# Editing a minibinder against an ArsR family transcriptional regulator

The target was an ArsR family transcriptional regulator from Carnobacteriaceae, or possibly one domain of it.

Target sequence: MIDKETLENASLLFKALSDSTRLTIIYQLSLSEMNVNTIARTLHMEQSTVSHQLKILKSARLVKSRREGKTRIYSISDEHVQELISQVTSHVQEKRD

Starting binder sequence: PSEPELEAEMPSLMRALIRQLAVNLRLNNRAVFQSVKVEAAAGSGGEEARRARRELATLERELAAAVAIFQRYDARFKATLEEWKRLQ

The two are predicted to dock like this:
């Protein structure tokens, strides 16, 4: 049986992924890292709304951030999240018998 | 519902959620791509623009339905998890 902490983390993950706007943000970040302004411009959204969505994604460990000068850069949290998104969007090509 | 039944249900719900997520991500990507096509066709007018908009509307309906399915599984997973925690 999966332990309590893993189940609670899965609950946060599923909630974070239950929204089409957050799915779009995740997809954009899977293509390249970007700051809030760039995400907001790309999605035609207010920066405050994008920041709120990014906080939800960060809490679910789907994205991470780092400071670069005066700008905060967001990216996909790790290679496992990136790989999941790539497989679903058909970025990985496989040959099977 | 007994504790073993709840413990068995949670992995099943997790698998359903993961499978539905793949559907949702695929549909979302198609909708994003189609919205670019709609913008590209906006200057053309006529049948091409109307067809692109109809195709986008279809994808948006499919995505909304898929998101609703995911949300129902998510709600059931949360309810199951909360009941399991109560029995601890």
């Amino acid at each position: 049986m999966i332990d309590k902490e893993t189940l609670e983390n899965a609950s946060l993950l599923f909630k974070a992924l239950s929204d089409s706007t957050r799915l779009t943000i995740i997809y954009q970040l899977s293509l390249s890292e970007m700051n809030v302004n760039t995400i907001a411009r790309t999605l035609h959204m207010e920066q405050s709304t994008v920041s709120h969505q990014l906080k939800i994604l960060k809490s679910a460990r789907l994205v991470k951030s780092r400071r670069e000068g005066k700008t905060r850069i967001y990216s996909i949290s790790d290679e496992h999240v990136q790989e999941l998104i790539s497989q679903v969007t058909s970025h990985v090509q496989e040959k099977r018998d | 519902p007994s504790e073993p039944e709840l413990e068995a249900e949670m992995p099943s719900l997790m698998r359903a959620l993961i499978r539905q997520l793949a559907v949702n991500l695929r549909l979302n990507n198609r909708a994003v791509f189609q919205s670019v096509k709609v913008e590209a066709a906006a200057g053309s007018g006529g049948e091409e623009a109307r067809r692109a908009r109809r195709e986008l509307a279809t994808l948006e309906r499919e995505l909304a339905a898929a998101v609703a399915i995911f949300q129902r599984y998510d709600a059931r997973f949360k309810a199951t998890l909360e009941e399991w925690k109560r029995l601890q």

Every structure and binding outcome described here was predicted by computation rather than measured.

## Variant 1: N29D

Asn29, on the binder's first helix, lay against the target's Tyr27. Changing it to aspartate was expected to help, and this variant became the parent. Asp29 kept the same contact, while far away the binder's Trp84 gained one with the target's Leu7. Nothing at the edited site clearly explained the improvement.

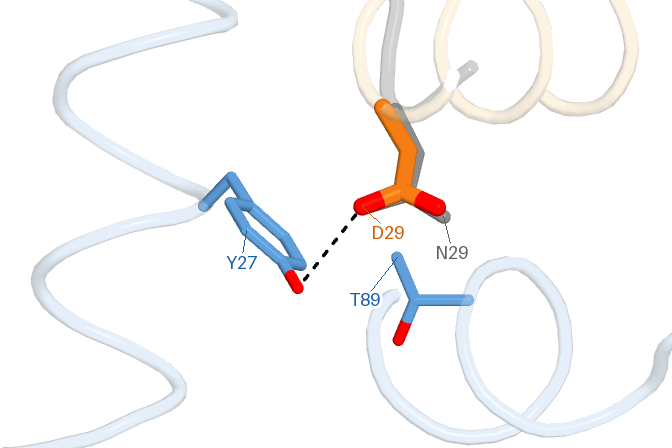
N29D is shown with the old side chain in gray, the new one in orange, and the target's Tyr27 and Thr89 in blue. These views use one predicted model apiece and draw its polar contacts as dashes; some don't hold up in repeat predictions, and the text doesn't count them.

## Variant 2: L17A

The binder's Leu17, also on the first helix, rested on the target's Phe14. With alanine there, the design was far less likely to bind, by the model, and no reliable complex was predicted. Shortening the side chain probably removed nonpolar cover from the aromatic ring.

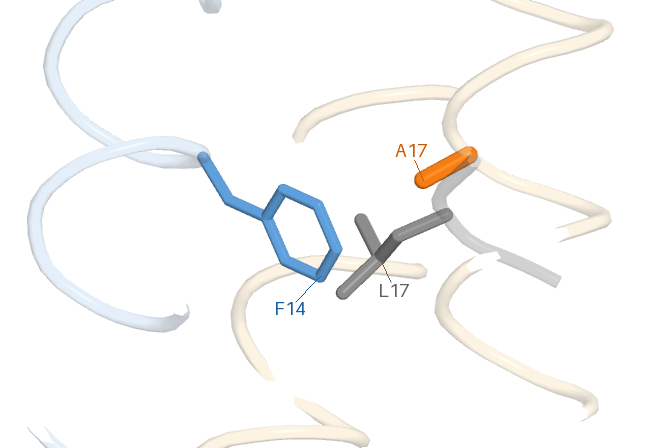
L17A is shown beside the target's Phe14.

## Variant 3: V32Y

Val32 on the binder's first helix had no consistent contact with the target. The calculation was indifferent to tyrosine here, so valine stayed. Tyr32 touched the target's Gln28 and hydrogen-bonded to it, but that bond may only have replaced others made with water.

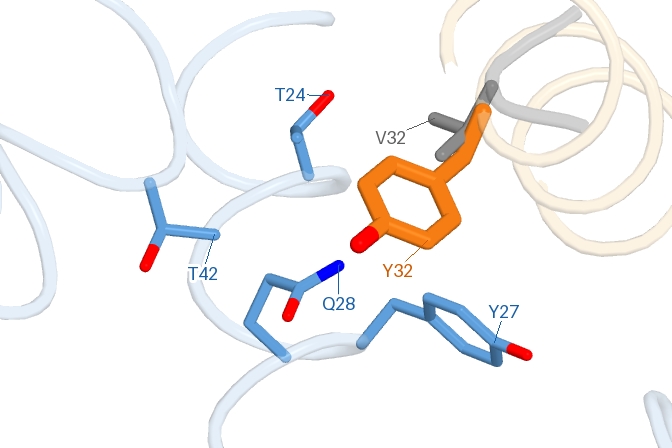
V32Y is shown with the target's Thr24, Tyr27, Gln28 and Thr42.

## Variant 4: K85V

Near the end of the binder's second helix, Lys85 lay along the target's Lys4 and formed a salt bridge with its Glu8. Valine was strongly disfavored by the calculation, which could not place the binder with confidence. Losing the charge pair was a likely cause, and valine's poor fit to helices may have added to it.

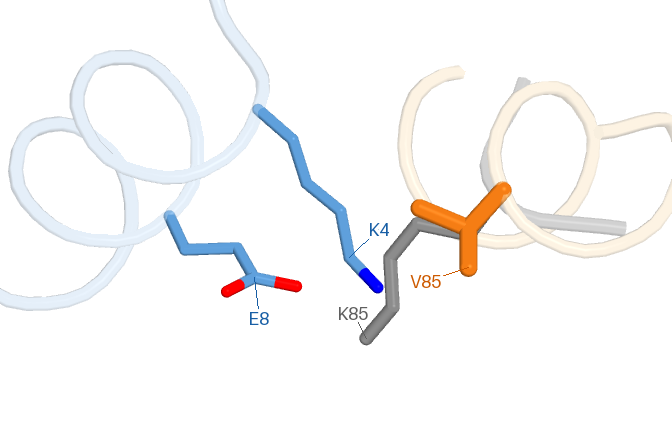
K85V is shown near the target's Lys4 and Glu8.

## Variant 5: L81R

One turn earlier, the binder's Leu81 contacted the target's Leu7 and Glu8. Arginine was expected to hurt badly, and no dependable bound structure emerged. Although it might have paired with Glu8, its long, charged side chain probably suited the surface of Leu7 poorly.

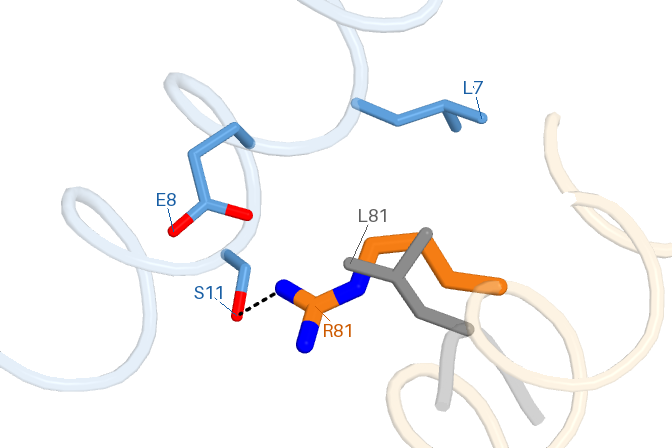
L81R is shown with the target's Leu7, Glu8 and Ser11.

## Variant 6: D29K

The parent's Asp29 sat against the target's Tyr27. Reversing its charge left the design about as likely to bind, by the model, and the parent was retained. Lys29 still touched Tyr27, and the binder's Asn28 picked up the target's Leu23. The tie suggested that the sign of the charge mattered little here.

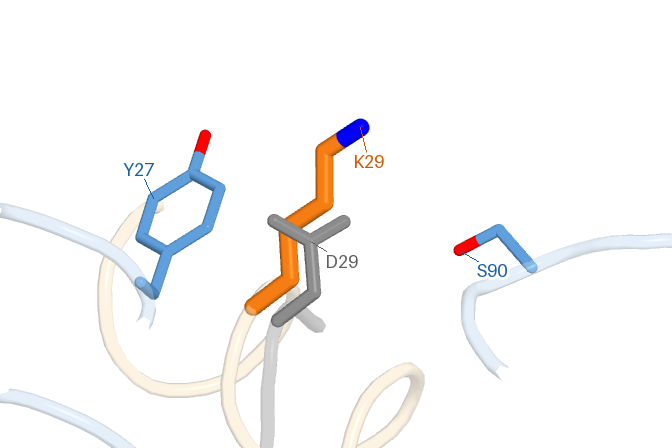
D29K is shown beside the target's Tyr27 and Ser90.

## Variant 7: L21F

Leu21, on the binder's first helix, nestled against the target's Leu17 and Leu84. The calculation heavily disfavored phenylalanine and gave no trustworthy arrangement of the two chains. Both side chains are hydrophobic, so the trouble was probably the size and rigidity of the ring.

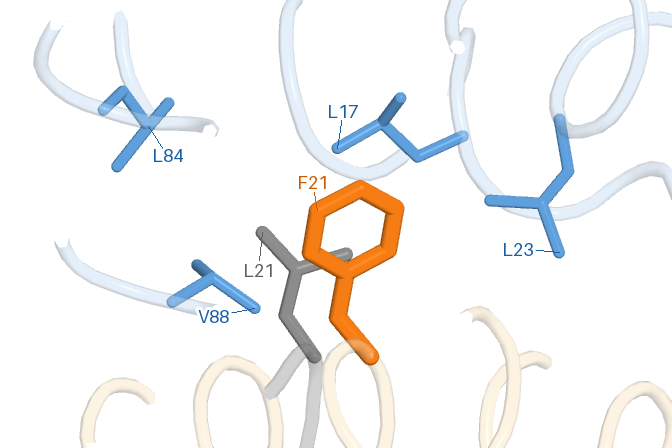
L21F is shown among the target's Leu17, Leu23, Leu84 and Val88.

## Variant 8: D29A

This edit trimmed the binder's Asp29, still resting on the target's Tyr27, to alanine. The variant was far more likely to bind, by the model, and became the parent.

Ala29 touched the target's Tyr27, Thr89 and Val92. Nearby, the binder's Asn28, Arg30 and Val32 gained contacts with the target's Leu23, Val92 and Tyr27, respectively, although the binder's Leu25 lost Leu23. A small, nonpolar, helix-favoring residue probably let this stretch settle more snugly than asparagine, aspartate or lysine had allowed.

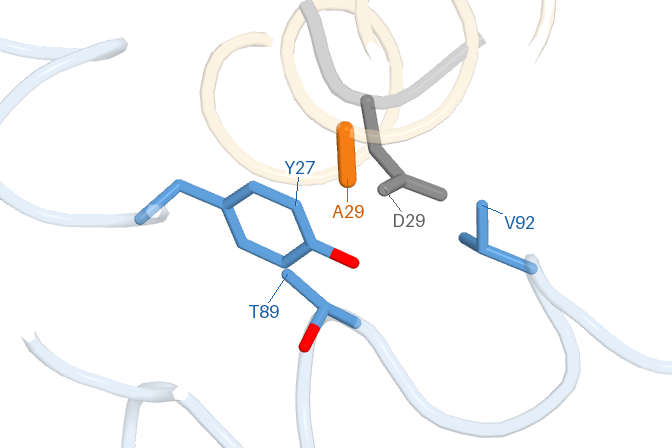
D29A is shown with the target's Tyr27, Thr89 and Val92.

## Variant 9: V67Q

Val67, on the binder's second helix, only grazed the target's Ser18, Ser20 and Leu23. Glutamine was expected to hurt greatly, and the predicted complex became uncertain. Such light contacts did not explain the loss, though a longer, polar side chain may have lacked room.

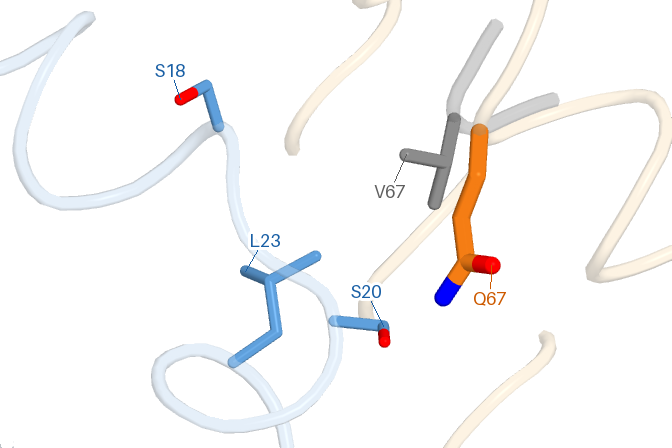
V67Q is shown near the target's Ser18, Ser20 and Leu23.

## Variant 10: A22M

Ala22 on the binder's first helix touched the target's Val88. Methionine was neither favored nor disfavored by the calculation and was not kept. It reached the target's Leu84 as well as Val88, while the binder's Leu81 lost contact with the target's Glu8. The gain and loss may have offset each other.

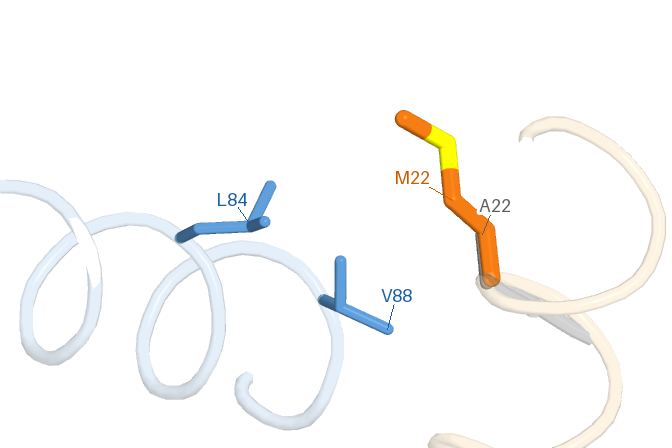
A22M is shown beside the target's Leu84 and Val88.

## Variant 11: E7D

Early in the first helix, the binder's Glu7 leaned on the target's Met1. Aspartate was expected to make little difference, so the parent stood. The shorter side chain only brushed Met1, and the binder's Leu81 again parted from the target's Glu8. Neither contact seemed to contribute much.

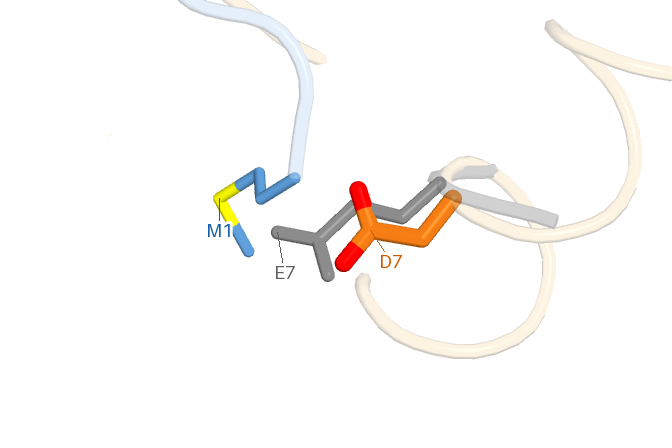
E7D is shown next to the target's Met1.

## Variant 12: K78E

Lys78, on the binder's second helix, made only marginal contact with the target's Ser11 and Lys15. The calculation favored glutamate, and the edit joined Ala29 in a new parent. Glu78 formed a salt bridge with Lys15, and the binder's Ile18 gained contact with the target's Phe14. Turning two neighboring positive charges into an attractive pair was the likely benefit.

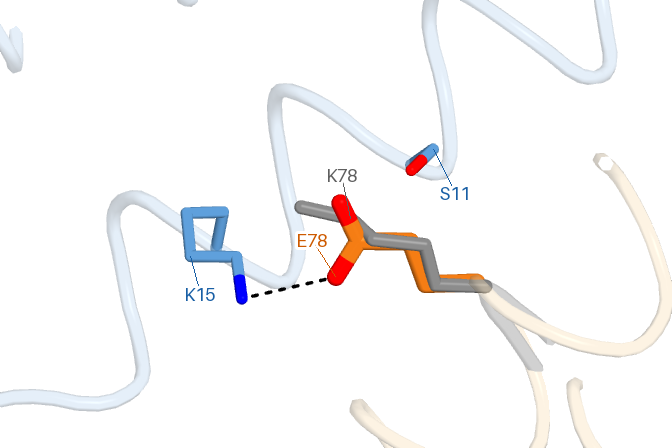
K78E is shown with the target's Ser11 and Lys15.

## Variant 13: E7Y

The binder's Glu7, lying against the target's Met1, was replaced with tyrosine. By the model, binding was about as likely as before, and glutamate stayed. Tyr7 kept the Met1 contact and added a hydrogen bond to the backbone of the target's Ile2. Chain ends are often mobile, which could explain why neither loosening nor adding contacts here mattered.

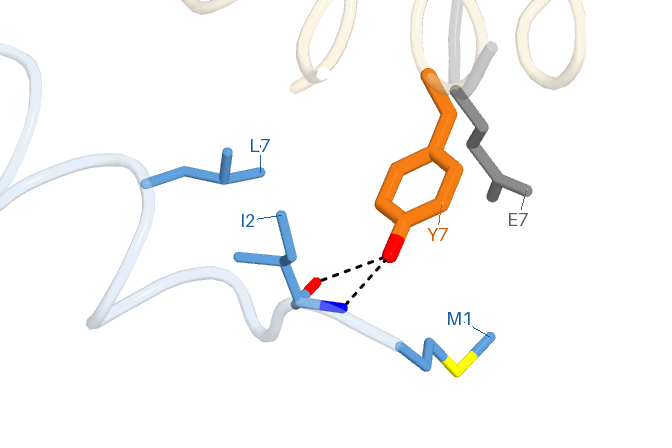
E7Y is shown near the target's Met1, Ile2 and Leu7.

## Variant 14: F33R

Phe33 on the binder's first helix lay against the target's loop residues Val92 and Gln93. Arginine was expected neither to help nor to hurt, and was not adopted. Arg33 instead hydrogen-bonded to the target's Tyr27 and the backbone of its Thr89, while the binder's Ala22 lost the target's Val88. The new bonds apparently just made up for the lost packing.

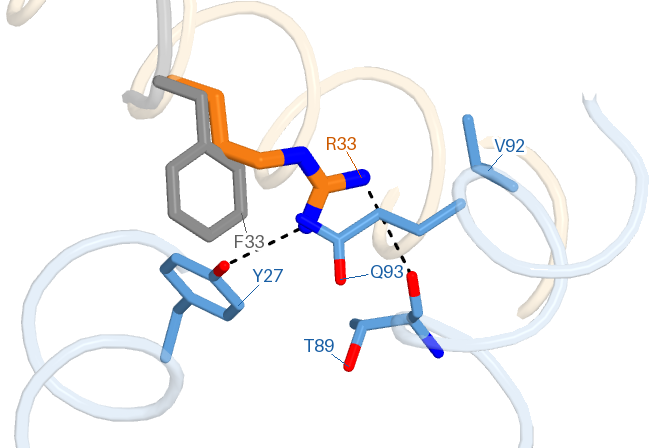
F33R is shown with the target's Tyr27, Thr89, Val92 and Gln93.

## Variant 15: E39R

Late in the first helix, the binder's Glu39 hydrogen-bonded to His44 in a target loop. The calculation had no real preference between arginine and glutamate, leaving the parent unchanged. Arg39 scarcely reached His44, which suggested that the original bond was dispensable.

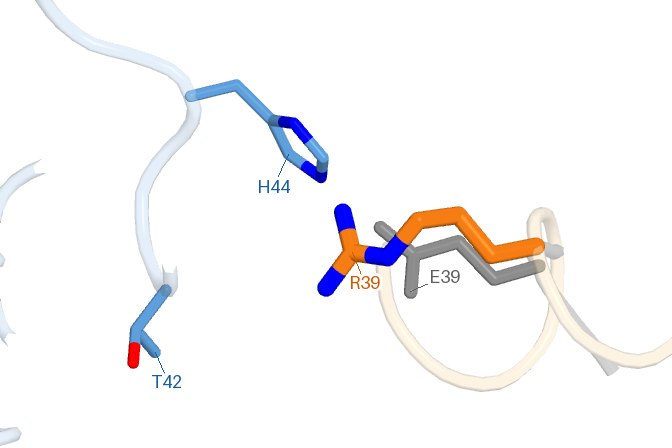
E39R is shown beside the target's Thr42 and His44.

## Variant 16: L63Q

Leu63, on the binder's second helix, just skimmed the target's Ser20. Glutamine made the design much less likely to bind, by the model. Gln63 had the same faint contact, so the interface offered no explanation. The leucine may instead have helped hold the binder's helices together.

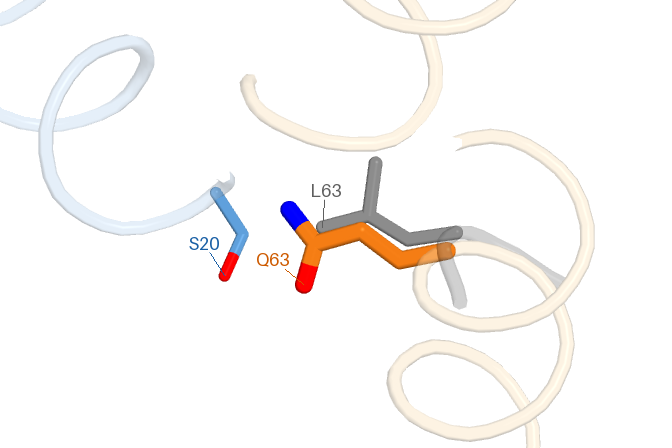
L63Q is shown near the target's Ser20.

## Variant 17: L21Y

In the parent, Leu21 pressed against the target's Leu17. Tyrosine was expected to hurt severely. Tyr21 touched the target's Leu17 and Leu23, but the binder's Ala29, Arg30 and Leu81 lost the target's Thr89, Val92 and Glu8, respectively. As with phenylalanine, the ring was probably too bulky, here disturbing contacts well beyond its own site.

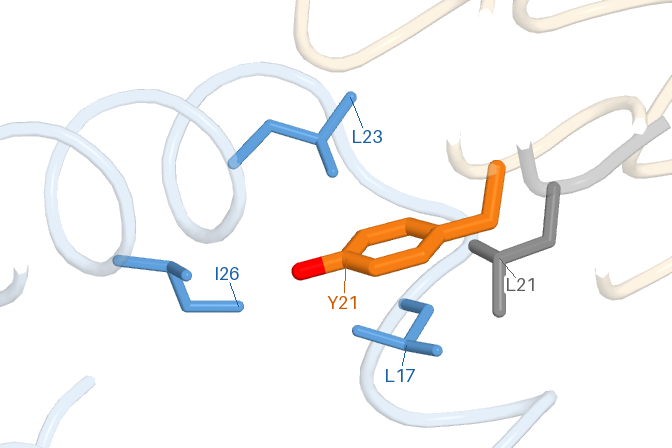
L21Y is shown among the target's Leu17, Leu23 and Ile26.

## Variant 18: E78P

The binder's Glu78 formed a salt bridge with the target's Lys15. Proline was sharply disfavored by the calculation, and no convincing complex was found. Besides removing the charge, proline cannot donate a backbone hydrogen bond, so it probably disrupted the second helix.

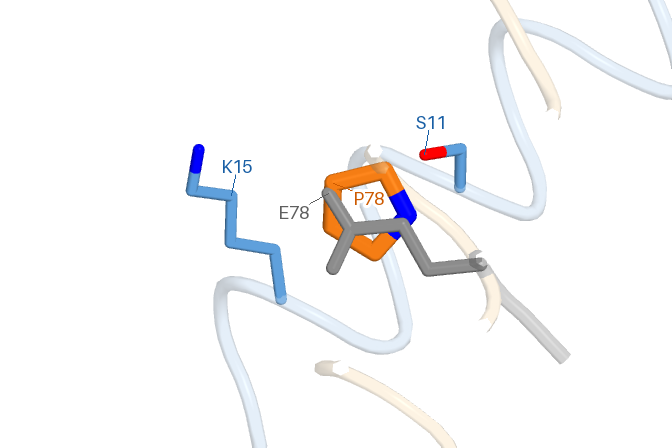
E78P is shown beside the target's Ser11 and Lys15.

## The resulting design: N29A+K78E

The best design was variant 12, which carried N29A+K78E relative to the start. It was far more likely to bind than the starting binder, by the model, and its interface was predicted with confidence.

Final binder sequence: PSEPELEAEMPSLMRALIRQLAVNLRLNARAVFQSVKVEAAAGSGGEEARRARRELATLERELAAAVAIFQRYDARFEATLEEWKRLQ

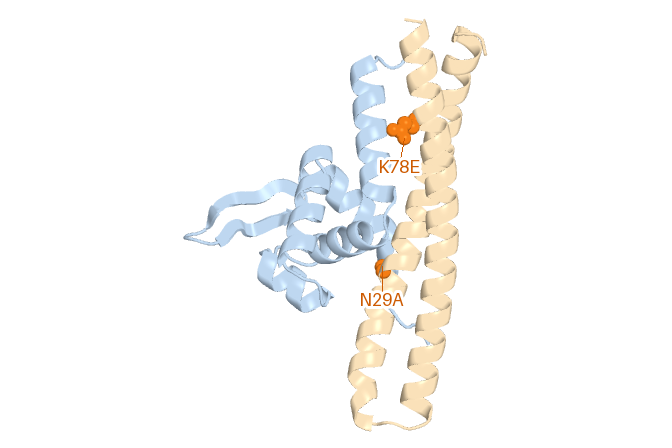
The whole complex is shown with the target in pale blue, the binder in pale orange, and the side chains of N29A+K78E as orange spheres.

## What this target wants from a binder

The predictions favored a hydrophobic face spread over both binder helices. The binder's Met14, Leu17, Ile18, Phe70 and Phe77 gathered around the target's Phe14, while the binder's Met10, Leu81 and Trp84 covered the target's Leu7. Of these, only positions 17 and 81 were varied, and both fared much better as leucine. So did binder position 21, facing the target's Leu17. At binder position 29, a small alanine best suited the target's Tyr27, Thr89 and Val92.

Complementary charges were also favored, with the binder's Glu78 opposite the target's Lys15 and the binder's Lys85 opposite the target's Glu8. Binder positions 7, 22, 32, 33 and 39 tolerated the edits tried, but extra contacts there brought no predicted gain.

In the binder, the predictions argued against shrinking Leu17, putting aromatic rings at position 21, placing arginine at 81, trading Lys85 for valine, or introducing proline at 78. They also favored keeping Leu63 and Val67 nonpolar, even though both hardly met the target.